Engineer: The target is a DUF1905 domain-containing protein from the Patescibacteria group: MKRDFSFTGIAQQFPGSGGWVYVAVPKKFTKDLKQQRRAWGMYPITAHIGTTSWKTKLMMKKGGDFFVALKTTIRNREKIAIGDQVAVSFKLE

The starting binder is a nanobody, numbered sequentially rather than by an antibody scheme: DVQLVESGGGLVQPGGSLRLSCAASESDPDILYWAWYRQGPGEQRELVAVIAFFGNTYYADSVKGRFTISRDNAKNMVYLLMSNLRPEDTAVYYCNRDDSDPWGQGTQVTVSS

Backbone model:
Amino acid sequence: MKRDFSFTGIAQQFPGSGGWVYVAVPKKFTKDLKQQRRAWGMYPITAHIGTTSWKTKLMMKKGGDFFVALKTTIRNREKIAIGDQVAVSFKLE
Amino acid sequence: DVQLVESGGGLVQPGGSLRLSCAASESDPDILYWAWYRQGPGEQRELVAVIAFFGNTYYADSVKGRFTISRDNAKNMVYLLMSNLRPEDTAVYYCNRDDSDPWGQGTQVTVSS
């Protein structure tokens, strides 16, 4: 099964969420991710942007959309602003 | 330093109910998951319930249908409603966020006839 994913997306901030920032995982990957279901609804990943890699978890919205959260420390290091196009890759653990 | 304070534990008879609370001293907009764990005598700490950012909930098989996790983001609180309690639910219960906060003292739940 596919374990490595790479795409570009727009850094966005969830309204009403208190402000964390994400990049949506393209819908074309949704079937592969759902077939590799993980315990606790948590999808542990190693994510990569620019020169930075970090361990995190995919978030899954009801209906099957997936997101990569961009923590503040990662955004500061890679100088990502809301609205930027970001090249993201991740490996599903 | 974020501090987690668990409360609401106590001694109850089998079949009883308790509501645990967890207060976090600070909000953190980067938190994705809130969780309750428990640790029984001589056992490792185990995951009991999870509530994800969008409200999806997940439970250990041993507590499904009996326990309900919920949260109040405005108050930085997470809760565990425990119903139909059994002696095997006896443990110290802990909360955590993204598995990254320092552990609190926990709250003792004792189910005994």

How does it sit?

Analyst: All structures and binding effects here are computed predictions, not laboratory measurements. In the binder's CDR1, D30 hydrogen-bonds to target T72 and rests against K71, L32 touches W20, M59 and A69, and Y33 lies against M42 and K57 while bonding to nearby backbone. In CDR2, F53 and F54 cover a largely hydrophobic target patch including F14, W20, M59 and F67, and N56 bonds to the M60 backbone. Binder L47, V50, Y58 and A60 gather around target W40.

Engineer: Do I31F and F53I push affinity up or down?

Analyst: Neither direction, the prediction suggests, so the starting design remains the baseline. F31 only grazes target W20, as isoleucine does. The smaller I53 keeps W20 but loses target M59, while binder L32 picks up target K57. These changes may offset each other.

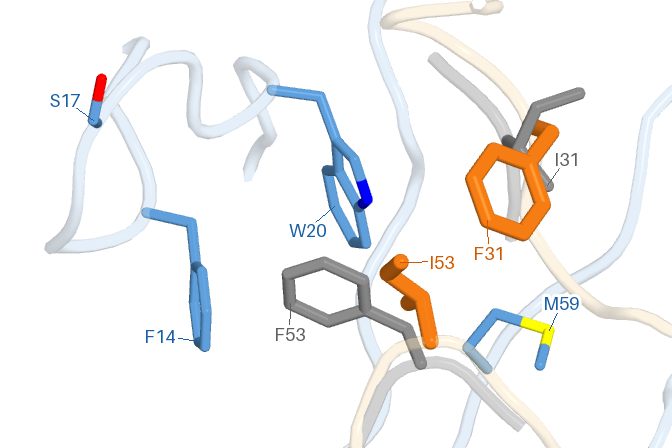
I31F and F53I near target F14, W20 and M59, with old side chains gray, new ones orange and target residues blue. Dashes in these pictures mark polar contacts in a single prediction; the text counts only contacts that most of the models share.

Engineer: Is the A52L, Y58F mutant an upgrade over the baseline?

Analyst: Yes, it's a predicted upgrade, and both edits carry forward. In CDR2, A52 makes no steady contact, whereas leucine reaches target G41, M42 and M59, plausibly filling space between the greasy methionines. F58 holds target W40 and G41 without the hydroxyl, though binder A60 loses W40. Leucine is the more obvious explanation, but neither edit is isolated.

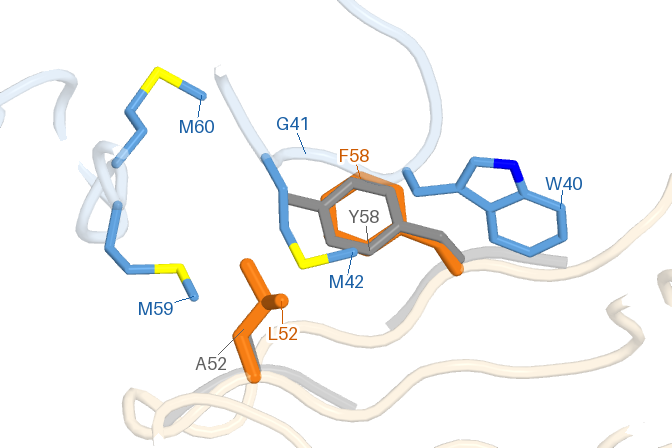
A52L and Y58F beside target W40, G41, M42 and M59.

Engineer: Do D30N, Y33L and F54I together enhance binding?

Analyst: No, they sharply reduce predicted binding, and no reliable pose emerges. The mutant removes the charge beside target K71, the ring against M42 and K57, and the ring spanning the patch from F14 to F67. Any of these could be responsible.

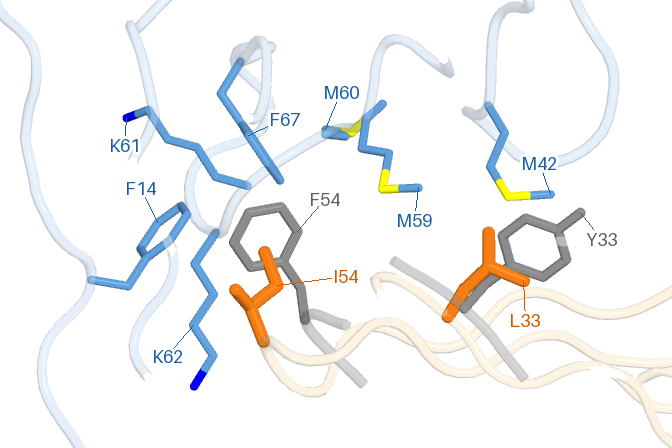
Y33L and F54I with target F14, M42, M59 and F67.

Engineer: With D30W and N56W, would the complex be more or less stable?

Analyst: Much less stable in the model, which cannot place the binder with confidence. Tryptophan cannot reproduce aspartate's hydrogen bonds to target T72. N56 only brushes target M60 and K62 in this baseline, but a large ring may not fit there.

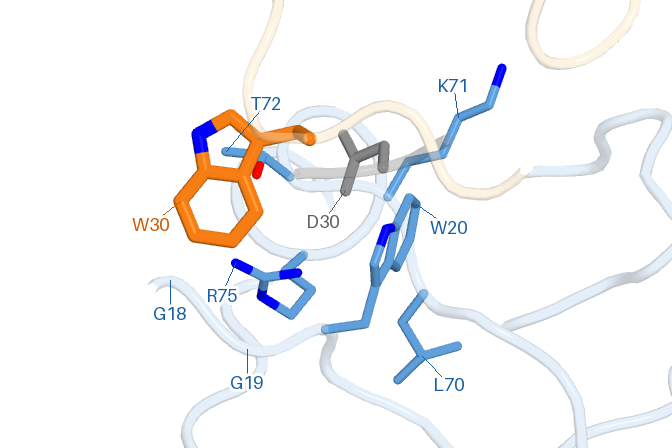
D30W near target W20, K71 and T72.

Engineer: Does the F53W, F54Q mutant bind more tightly than the baseline?

Analyst: No, predicted binding is weaker. W53 keeps target F14 and W20 and adds G19. Q54 hydrogen-bonds to target K62 but gives up W20, M59, M60 and F67. Binder D30 also leaves K71 and T72 for W20. The new contacts apparently don't repay the lost packing and polar anchor.

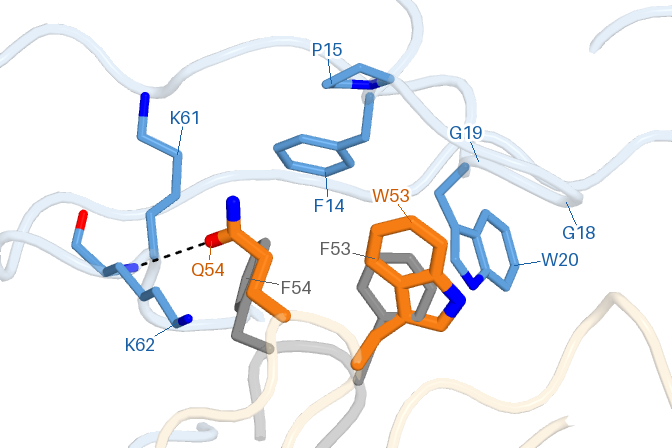
F53W and F54Q among target F14, G19, W20 and K62.

Engineer: Would you expect I31F, F53I and F54N to raise or lower affinity?

Analyst: Raise it, by prediction, and this becomes the baseline. F31 now packs against target W20 and makes a backbone hydrogen bond to it. I53 trades target F14 for M59 and F67, while N54 keeps F14 and F67 and bonds to the M60 backbone. So I53 seems to take over some hydrophobic duty as position 54 turns polar. I31F and F53I were neutral earlier, which points toward N54, but that was on a different baseline.

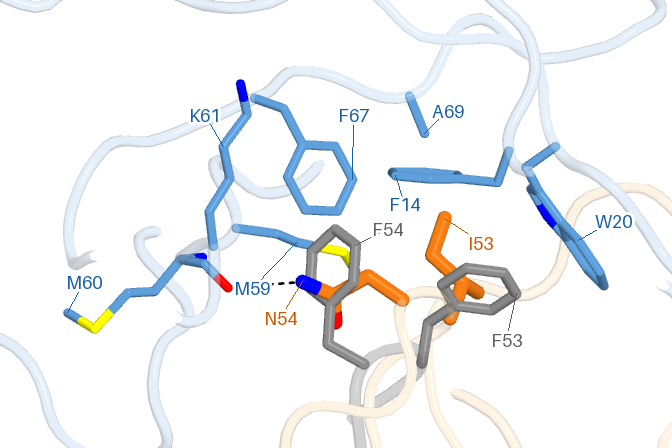
F53I and F54N against target F14, W20, M59, M60 and F67.

Engineer: Is L32V with Y33F and F58Y an upgrade?

Analyst: No, it's a steep predicted downgrade, with no dependable pose. Valine shortens the side chain lying on target K57 and M59, and F33 loses a hydroxyl beside M42 and K57. The starting design accommodates Y58 against target W40, so I suspect the CDR1 edits more.

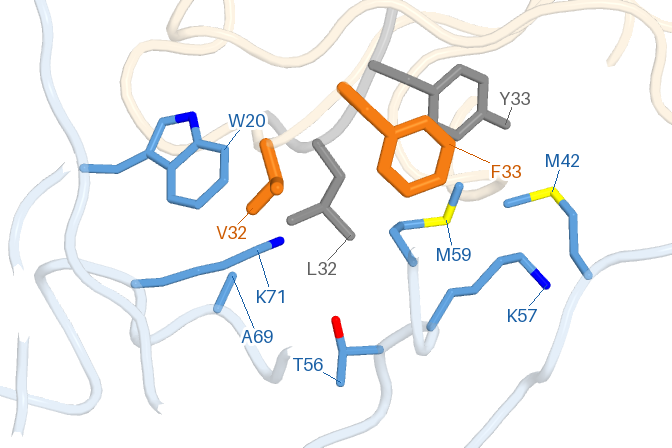
L32V and Y33F near target M42, K57 and M59.

Engineer: Does the F31M, L52Y, N54M mutant enhance binding?

Analyst: No, modelled binding falls a long way. M31 loses the ring's packing and the backbone bond to target W20. Y52 bonds to the target backbone from W40 to M42 but stops packing against M42. M54 touches target F14, W20 and M59 but loses F67 and the M60 bond. Added hydrogen bonds evidently need not compensate for a disturbed fit.

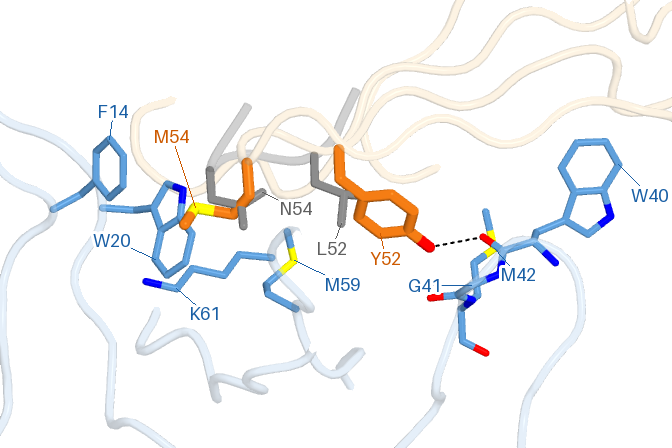
L52Y and N54M with target F14, W40, M42 and M59.

Engineer: Would L32F and N54Q leave the complex more or less stable?

Analyst: Far less stable, as computed, and the placement becomes uncertain. A rigid ring may crowd leucine's spot on target K57 and M59. Glutamine keeps the amide, but its extra carbon could spoil the bond to the target M60 backbone.

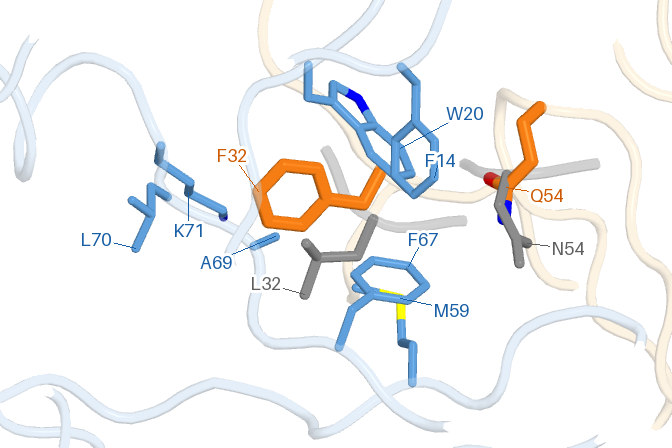
L32F and N54Q near target F14, W20, M59 and F67.

Engineer: With N56Y and Y59E, does the binder hold on more tightly?

Analyst: No, it is expected to bind much more weakly. Y56 swaps the target M60 bond for one to the K62 backbone and leans on K61 and K62. Binder F31 also loses its bond to target W20. Binder position 59 only skims target W40 either way, so the contacts say little about that edit.

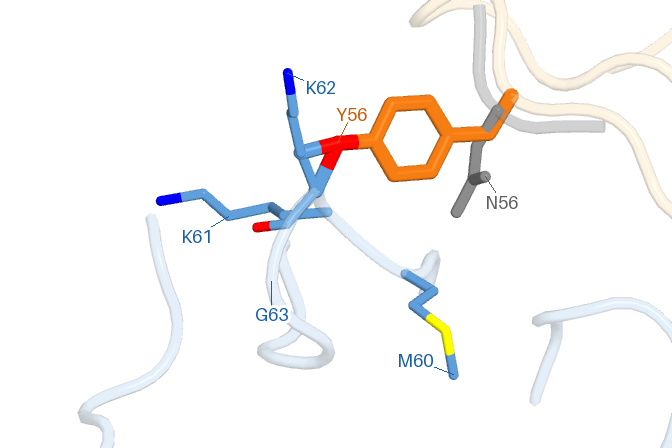
N56Y beside target M60, K61 and K62.

Engineer: Which way do P29V, L52I and F58L move affinity?

Analyst: Well down, in the prediction. V29 loses proline's backbone bond to target W20, perhaps because CDR1 loosens. I52 keeps target M59 but loses M42, and L58 keeps W40 but loses G41 and M60. Hydrophobic character alone seems insufficient without the shape.

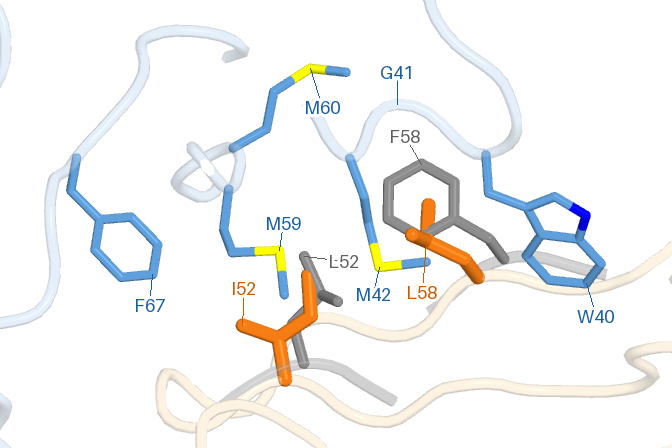
L52I and F58L with target W40, G41, M42, M59 and M60.

Engineer: Is F31Y with G55E an upgrade?

Analyst: Yes, a predicted upgrade, and both edits enter the baseline. Y31 retains the packing and backbone bond to target W20, which the binder's framework R71 now touches too. E55, like glycine, hardly meets target K62. Charge attraction is possible, but no salt bridge appears, and the contacts don't fully explain the gain.

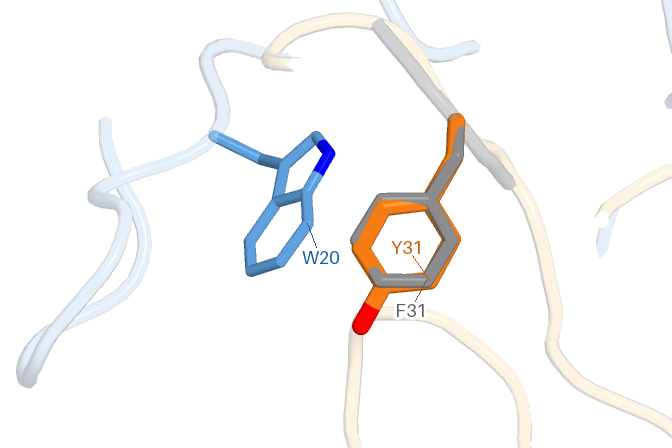
F31Y beside target W20.

Engineer: Do P29L, L32I and N56G enhance binding?

Analyst: No, they greatly reduce it in the model, leaving no trustworthy pose. The mutant replaces the rigid proline at target W20, moves the branch point of the side chain on K57 and M59, and deletes the side chain beside M60 and K62. Both loops may lose their shape.

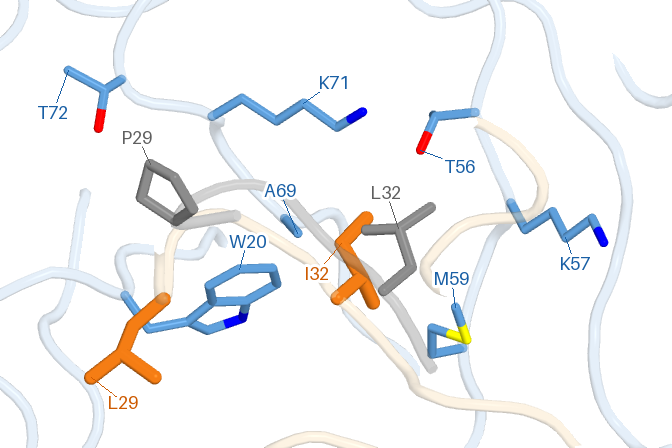
P29L and L32I near target W20, K57 and M59.

Engineer: Would V50F and I53M make the complex more or less stable?

Analyst: Much less stable, by prediction, with no settled arrangement. V50 sits against target W40 and M42, where a ring may be too big. Flexible methionine may also match target F14, W20, M59 and F67 less well than compact isoleucine.

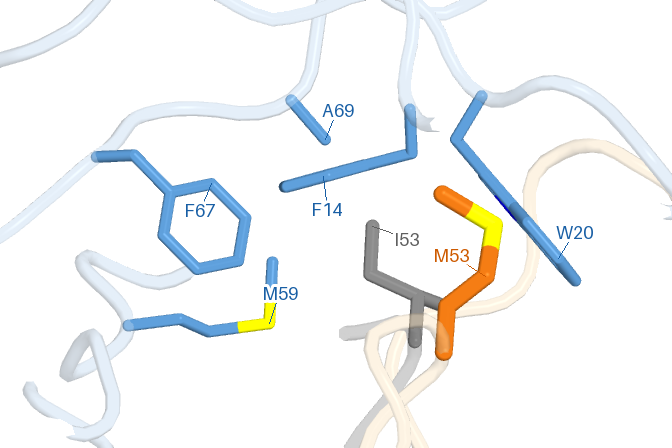
I53M, laid onto the baseline pose, among target F14, W20, M59 and F67.

Engineer: Does the D30Y, N54E, F58L mutant bind more tightly?

Analyst: No, computed binding is far weaker, and the pose shifts. Y30 leaves target K71 and T72 for G18, G19 and W20. E54 trades the target M60 bond for bonds to K62, and L58 keeps only W40. Binder N56 loses its M60 bond too. Losing polar anchors on both loops may let the binder slide.

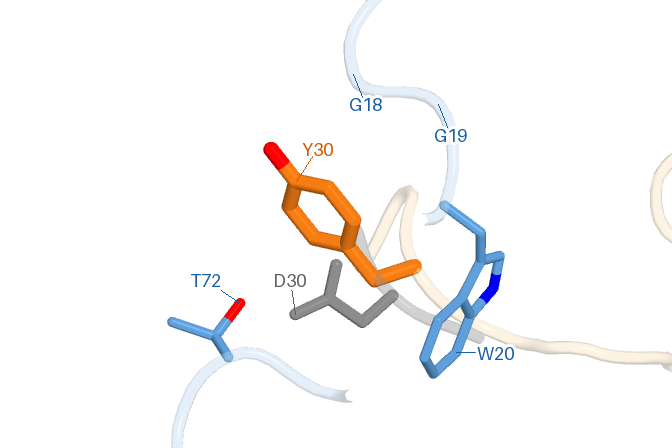
D30Y with target G18, G19, W20 and T72, the baseline binder laid onto the new pose.

Engineer: Do L32F and F58N send affinity up or down?

Analyst: Far down, as modelled, and no convincing complex forms. Phenylalanine again replaces the leucine on target K57 and M59, while small, polar asparagine removes the ring covering W40, G41 and M60. Crowding and lost packing could both contribute.

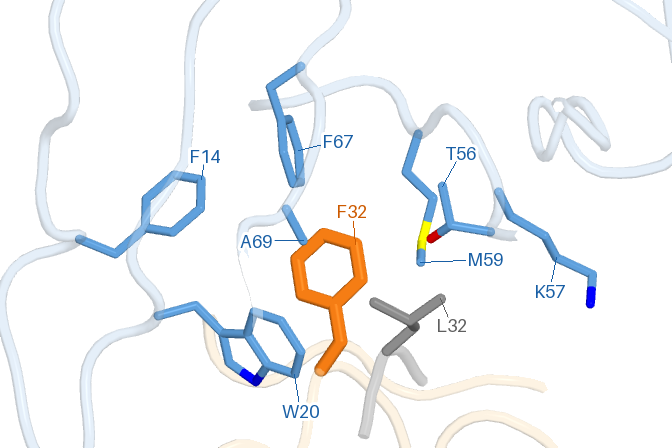
L32F near target W20, K57 and M59.

Engineer: Is Y33F with L52H an upgrade?

Analyst: No, it's a predicted downgrade. F33 keeps tyrosine's contacts with target M42 and K57. H52 keeps M42 and M59 and adds G41 and a bond to the W40 backbone, but binder L32 and I53 lose target M59, and F58 loses M60. A polar ring among the methionines may unsettle its neighbours, though the missing hydroxyl could matter too.

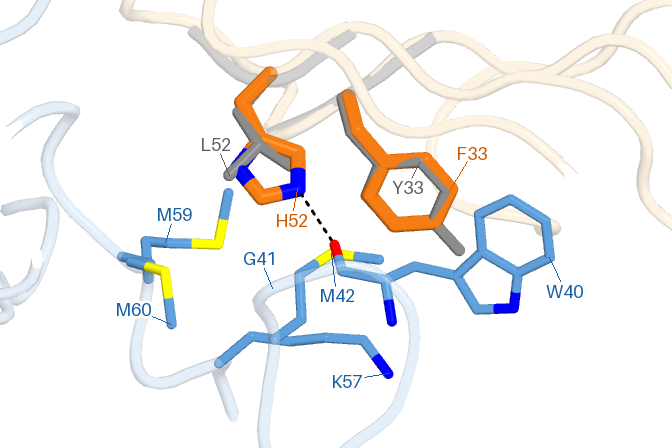
Y33F and L52H with target W40, M42, K57 and M59.

Engineer: Does Y33V with N56R enhance binding?

Analyst: No, predicted binding drops heavily, and the pose is unresolved. Valine probably cannot span target M42 and K57. Arginine replaces the short amide at the target M60 backbone and brings positive charge near K62.

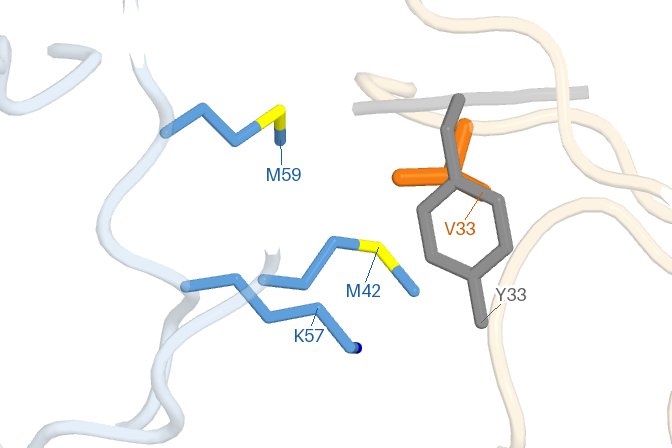
Y33V beside target M42, K57 and M59.

Engineer: Which design comes out best overall?

Analyst: The one carrying I31Y, A52L, F53I, F54N, G55E and Y58F, with a confidently modelled interface and far better predicted binding than the start: DVQLVESGGGLVQPGGSLRLSCAASESDPDYLYWAWYRQGPGEQRELVAVILINENTFYADSVKGRFTISRDNAKNMVYLLMSNLRPEDTAVYYCNRDDSDPWGQGTQVTVSS

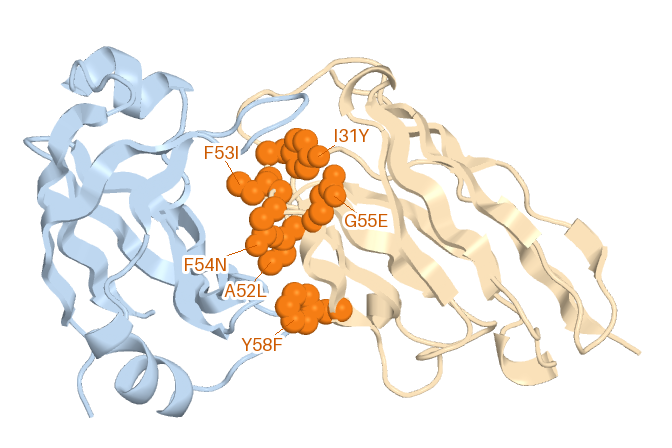
The final complex, target pale blue and binder pale orange, with side chains changed from the start as orange spheres.

Engineer: What does this target want from a binder?

Analyst: The predictions favor closely fitted hydrophobic side chains flanked by short polar ones. On the binder, that means L32 and Y33 over target K57, M59 and M42, leucine at 52 against the methionines, and isoleucine at 53 against F14, W20, M59 and F67. Target W40 suits L47, V50 and a ring at 58, while W20 suits P29 and an aromatic at 31. D30 bonds to target T72, and N54 and N56 to the M60 backbone. E55 comes along without a clear role.

They disfavor bulk at binder positions 30, 50 and 56, reshaping L32, shrinking Y33 or F58, polar rings at 52, and longer replacements for N54. Every mutant combines edits, so these preferences are inferences rather than isolated effects.